Substitutions in a minibinder against PilT

The target is the twitching motility protein PilT from Actinomycetota.

Target sequence: MTYLLDTHALVWALTAPEKLSARAREVITDLGNELAVSAASAWELSTKVRLGKWPEADLLLDGFAAHVRRLRAAPLAISIDDSLAAGRLAWVHRDPFDRMLVAQAASRGITIITMDRAIADYAVSTLW

Starting binder sequence: NIDFSKLSEEEKEALHSEMMGEFFDMYVDFLEENDEDDEEGKEAIEAFEDMMNDMMLSFAEALLQ

Predicted structure:
């Protein structure tokens, strides 16, 4: 199965695995699963670290691609089609990073690993 | 500037990726100047997010005309 990590799940998988649910941790560590990490998460991470809102993630900005490879996660670029899908979501949620993650997951038929209730309540497959 | 109809599919995706980075950088700069816990700041952030989501959609549409 292929899973898209949301930004918090990505950070916790790399820095604080005890903050993941038991189910999320099992999925992330199972070598039979494929993981994806969106470029939108790279931008969200750099944003929140720069704003001082996520200091524990600061060390991940250096060598971000290597950290993603350490998780065995595939990087997922933001395509033109992804931006169309994100902009057209019938969703009142405004956060552009969340809209992009949801659009990318929905268009690929993959599950997002997230604890975010707004994402879980939208018509997209989620796991926590 | 750039005539999008003359770009290859690969060039369109590269330009799109570059512009997405610029859109996200503008969002970060805006968030640095506005406090989401303040009522006026929250309203400003929501208005900016609406505008930015519209700009991102419009740019993608223009690339695919």

All structures and effects on binding described here are computed, not measured.

The first mutant is D25→E, in helix 1 of the binder, where the aspartate has no steady contact with the target. Predicted binding is improved, and this mutant becomes the incumbent, the design on which further substitutions are made. The glutamate forms a salt bridge with target R50, probably because its extra methylene brings the carboxylate within reach.

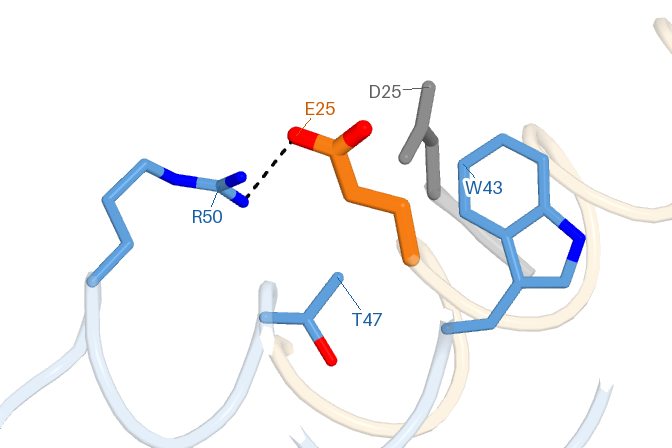
D25→E is shown with the old side chain in gray, the new one in orange, and target W43, T47 and R50 in blue. Each close-up shows one of several predicted models, with close polar atoms joined by dashes; the discussion ignores those that don't recur across predictions.

H16→F replaces a helix 1 histidine that lies against target I78, S79, I80 and S83, hydrogen bonding to S83 and the I78 backbone. Computed binding goes down sharply, so the incumbent stays. The mutant has no reliably modelled pose, but a plausible cause is that phenylalanine cannot supply the histidine's hydrogen bonds.

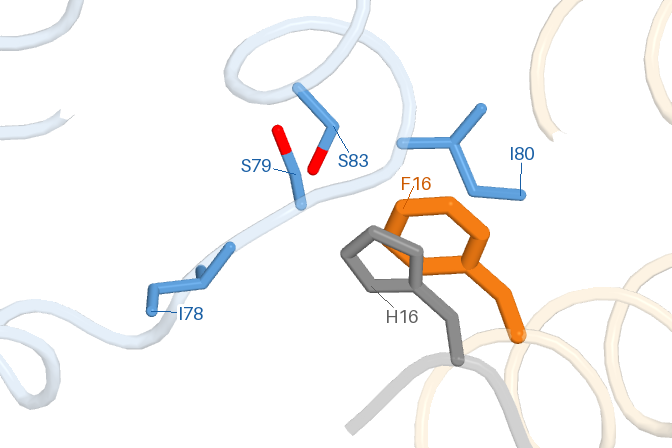
H16→F is shown with target I78, S79, I80 and S83.

E32→Y changes a helix 1 glutamate that rests on target L51. The substitution is predicted to be neutral and is not kept. Tyrosine touches target K48, L51 and K53, but binder M20 and M52 lose their respective contacts with target I78 and P96, which may cancel the gain.

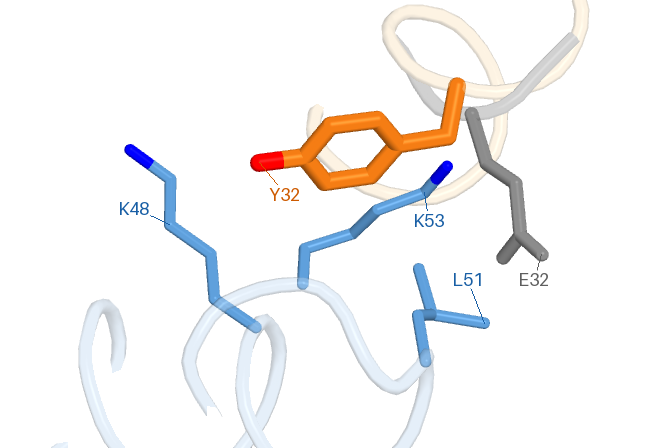
E32→Y is shown with target K48, L51 and K53.

In helix 2, M56→I replaces a methionine that only grazes target P96. Predicted affinity is higher, and I56 joins E25 in the incumbent. The isoleucine sits against target S83, as binder A60 now does too. A shorter, branched side chain may let the helix settle more closely there.

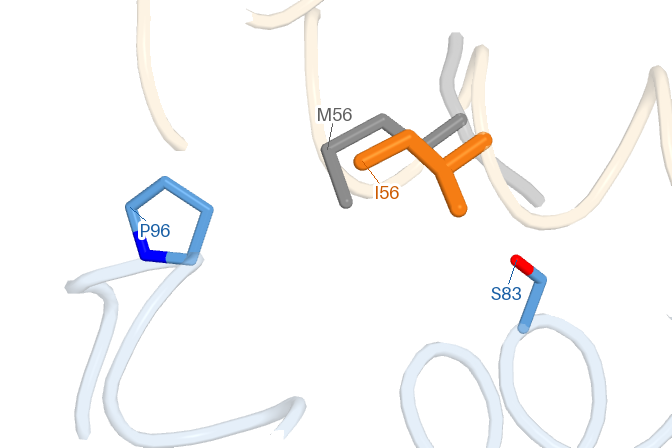
M56→I is shown with target S83 and P96.

N53→Y alters a helix 2 asparagine that hydrogen bonds to the backbone of target R94. The mutant is far inferior by the score and is discarded. Tyrosine retains that bond and adds packing against target R94, P96 and R99, while binder E46 loses its salt bridge to R94. The bulky ring may disturb the fit around this target loop.

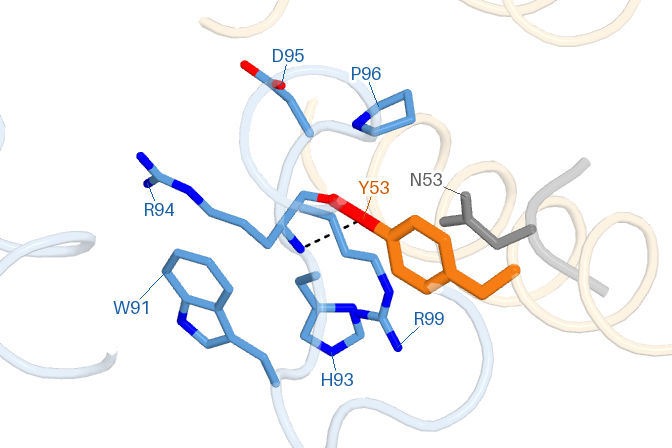
N53→Y is shown with target residues including R94, P96 and R99.

D29→E lengthens a helix 1 side chain that forms a salt bridge with target R50. Predicted binding is essentially unchanged, and D29 stays. The glutamate gives up the bridge and merely brushes target L51. Nearby, binder V28 shifts from target R50 to K48 and L51, and other contacts come and go, so gains may balance losses.

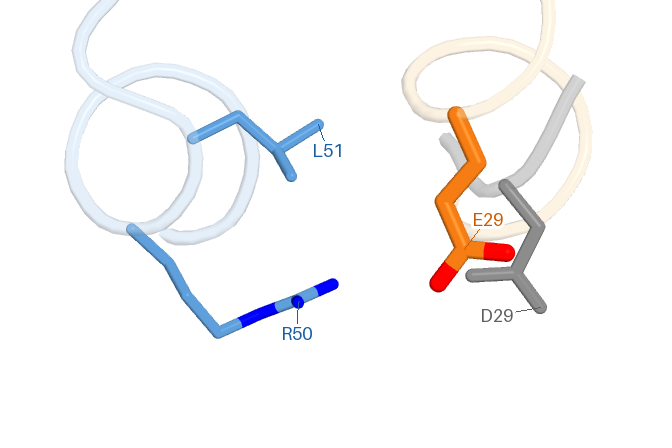
D29→E is shown with target R50 and L51.

V28→A trims a helix 1 valine that contacts target T47 and R50. Computed binding goes up, and A28 is carried forward with E25 and I56. Alanine touches the same residues, so the contacts do not explain the gain. Perhaps its smaller size eases crowding, or its stronger helical preference steadies the binder.

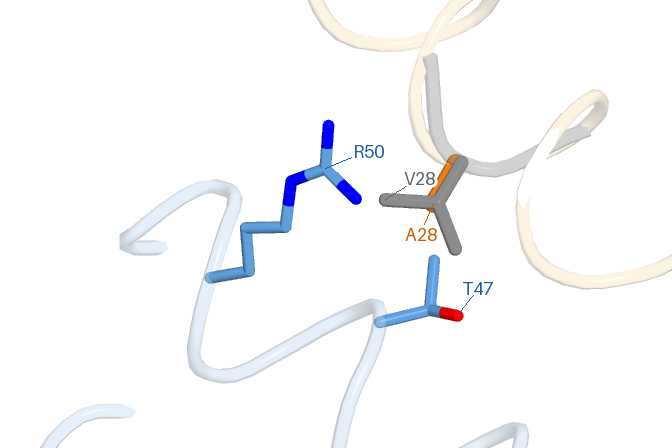
V28→A is shown with target T47 and R50.

M52→F puts a ring in place of a helix 2 methionine that lies on target P96. Predicted affinity is about the same, leaving the incumbent in place. Phenylalanine also meets P96 and finds no new partner, suggesting that either hydrophobic side chain serves.

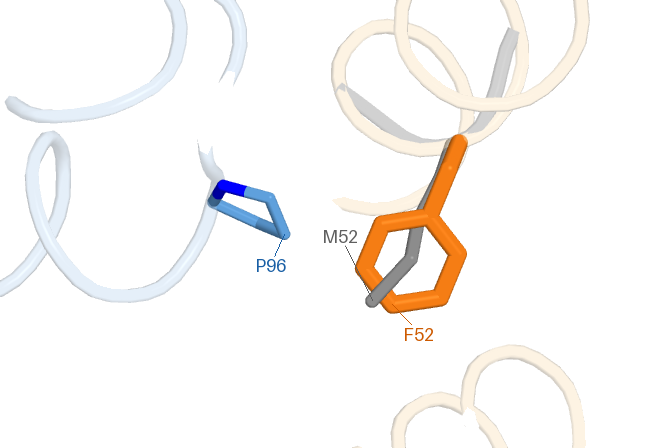
M52→F is shown with target P96.

L57→K introduces a charge where a helix 2 leucine meets target L84, G87 and R88. This is predicted to be neutral and is not adopted. Lysine keeps G87 and R88 but leaves L84, and binder E13 and M20 lose contacts along target I78 to I80. Its long hydrocarbon stem may partly stand in for leucine.

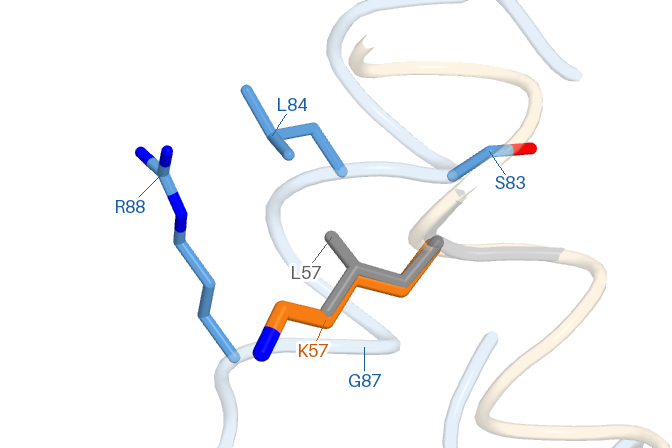
L57→K is shown with target S83, L84, G87 and R88.

G21→I adds a side chain at a helix 1 glycine that scarcely reaches target W43. Computed binding holds level, and glycine is retained. Isoleucine does pack against W43, but binder M20 comes away from target I78, possibly trading one hydrophobic contact for another.

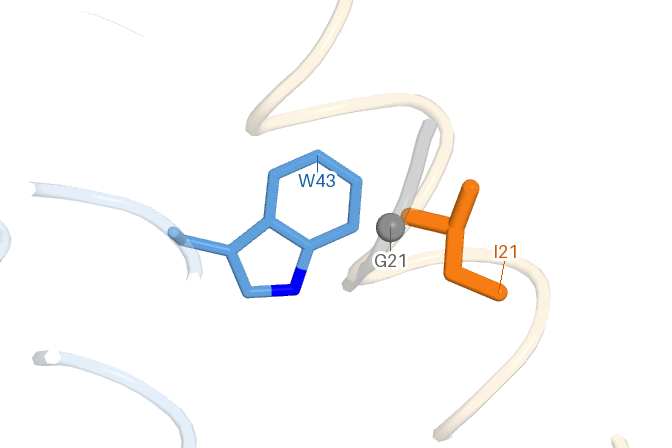
G21→I is shown with target W43.

E49→W replaces a helix 2 glutamate lying against target R94 and P96. Predicted binding is greatly reduced, and the mutant is dropped. Tryptophan contacts target R94, P96 and R99 and hydrogen bonds to the R94 backbone, yet binder E13 and M20 lose contacts along target I78 to I80. As at position 53, a large ring beside this loop may gain local contacts at the expense of the overall fit.

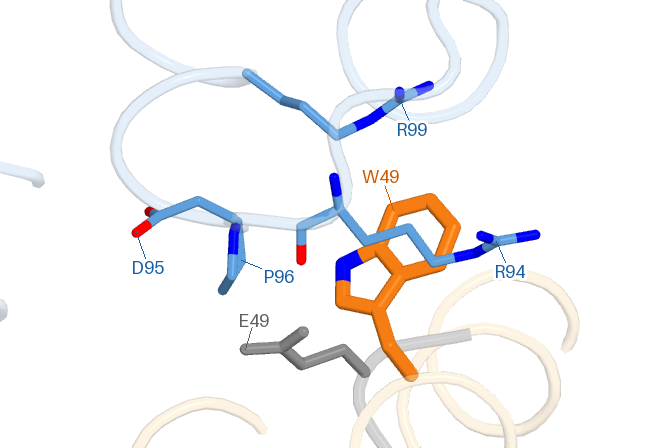
E49→W is shown with target R94, D95, P96 and R99.

Y27→M exchanges a helix 1 tyrosine that packs against target P96 and F97. The substitution is predicted to be deleterious, so Y27 remains. Methionine reaches the same residues, while binder E49 now lies near the like charge of target D95. That repulsion may contribute, and a flexible chain probably matches the proline and phenylalanine rings less well than a flat aromatic does.

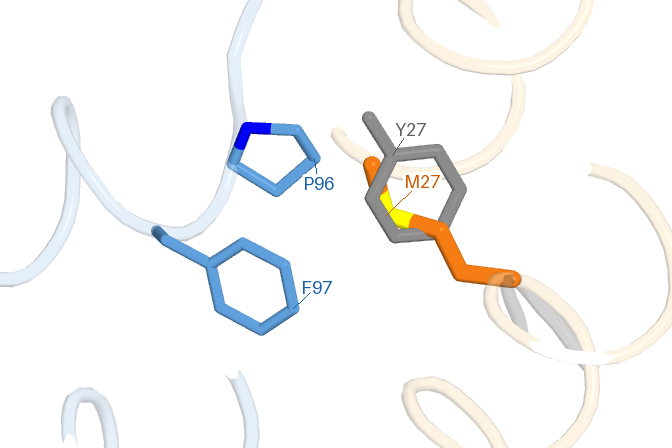
Y27→M is shown with target P96 and F97.

E61→M changes a helix 2 glutamate that forms a salt bridge with target R88. The mutant is about equal by the score and is set aside. Methionine makes only glancing contact with target L84, and binder L57 no longer touches R88. The bridge seems to contribute little, as is common for ion pairs exposed to water.

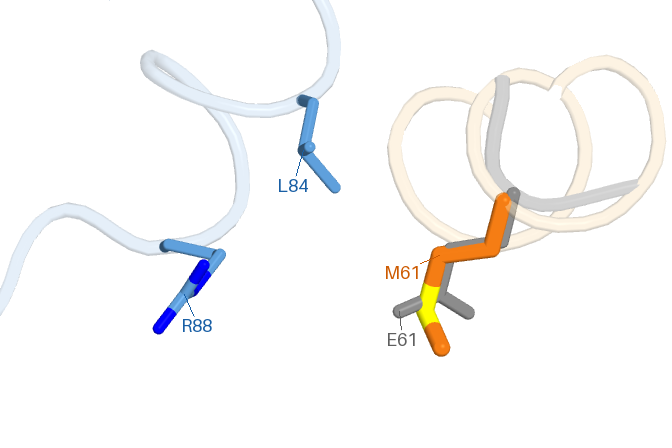
E61→M is shown with target L84 and R88.

E46→K reverses the charge of a helix 2 residue that meets target R94 through packing and a salt bridge. Predicted affinity hardly moves, and the incumbent stands. Lysine still lies against R94 without the bridge. This suggests that losing the same bridge is not enough to explain the N53→Y result.

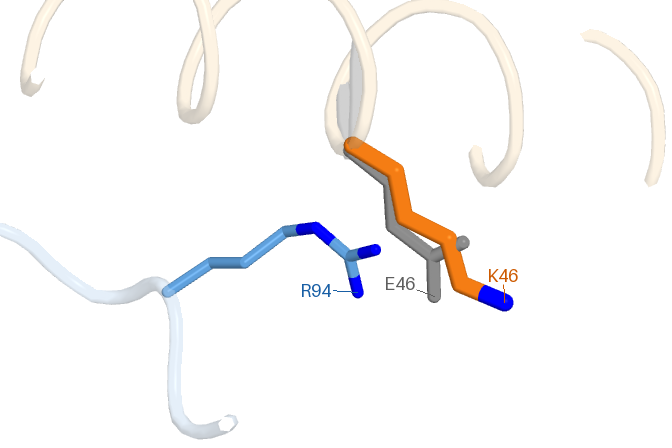
E46→K is shown with target R94.

L57→S puts a small polar residue in place of the leucine that contacts target L84, G87 and R88. Predicted binding is unchanged, and leucine stays. Serine touches L84 and G87, while target I80 gains contact with binder A60 and loses it with binder E13. Together with the lysine mutant, this implies that position 57 tolerates quite different side chains.

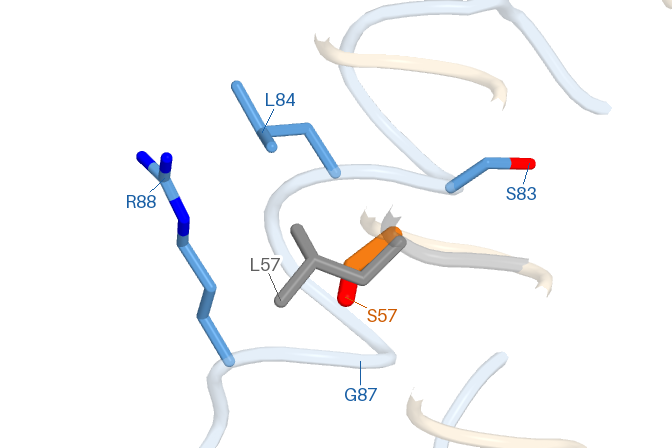
L57→S is shown with target S83, L84, G87 and R88.

H16→Q places an amide where the histidine hydrogen bonds to target S83 and the I78 backbone. Predicted affinity is lower, and histidine is kept. Glutamine preserves the S83 bond and packing against target I80 but loses I78 and S79. Both variants at this position suggest that histidine's combination of ring shape and hydrogen bonding matters.

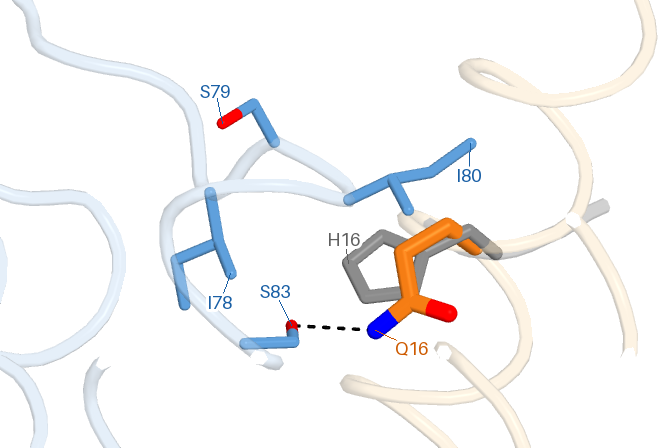
H16→Q is shown with target I78, S79, I80 and S83.

L31→F enlarges a helix 1 leucine that rests against target L51. Computed binding goes down steeply, and the incumbent is retained. Phenylalanine still touches L51, while binder E32 stops packing against target R50. So small a contact change does not account for the drop, though the ring may be too bulky for the site.

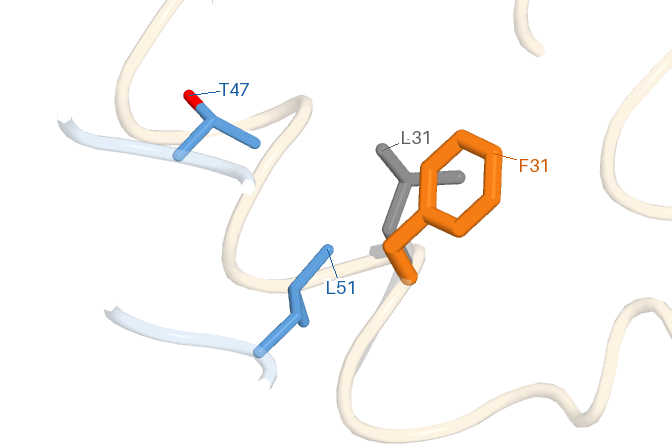
L31→F is shown with target T47 and L51.

The best design overall is D25→E/V28→A/M56→I, whose predicted binding is greatly improved over the start and whose interface is modelled with confidence.

Final binder sequence: NIDFSKLSEEEKEALHSEMMGEFFEMYADFLEENDEDDEEGKEAIEAFEDMMNDMILSFAEALLQ

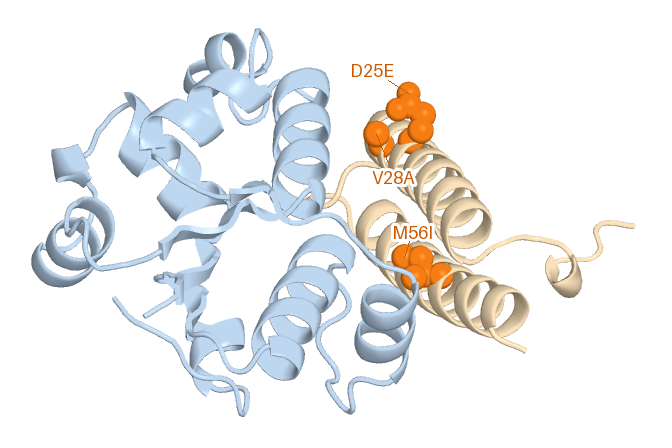
The final complex is shown with the target in pale blue, the binder in pale orange, and the side chains from D25→E/V28→A/M56→I as orange spheres.

Against PilT, the predictions favor modest adjustments of reach and size. In binder helix 1, they favor histidine at 16 to hydrogen bond with target I78 and S83, tyrosine at 27 against target P96 and F97, glutamate at 25 to reach target R50, a small alanine at 28 beside target T47, and leucine at 31 against target L51. In helix 2, they favor isoleucine at 56 against target S83, with glutamate at 49 and asparagine at 53 beside target R94. Binder F24, L63 and L64 also make hydrophobic contacts, although no mutant tests them.

Binder positions 21, 29, 32, 46, 52, 57 and 61 tolerate the substitutions tried, even where a salt bridge is lost. What the predictions disfavor is replacing H16 or Y27, or placing large aromatic rings at 31, 49 or 53, even where a ring touches more of the target.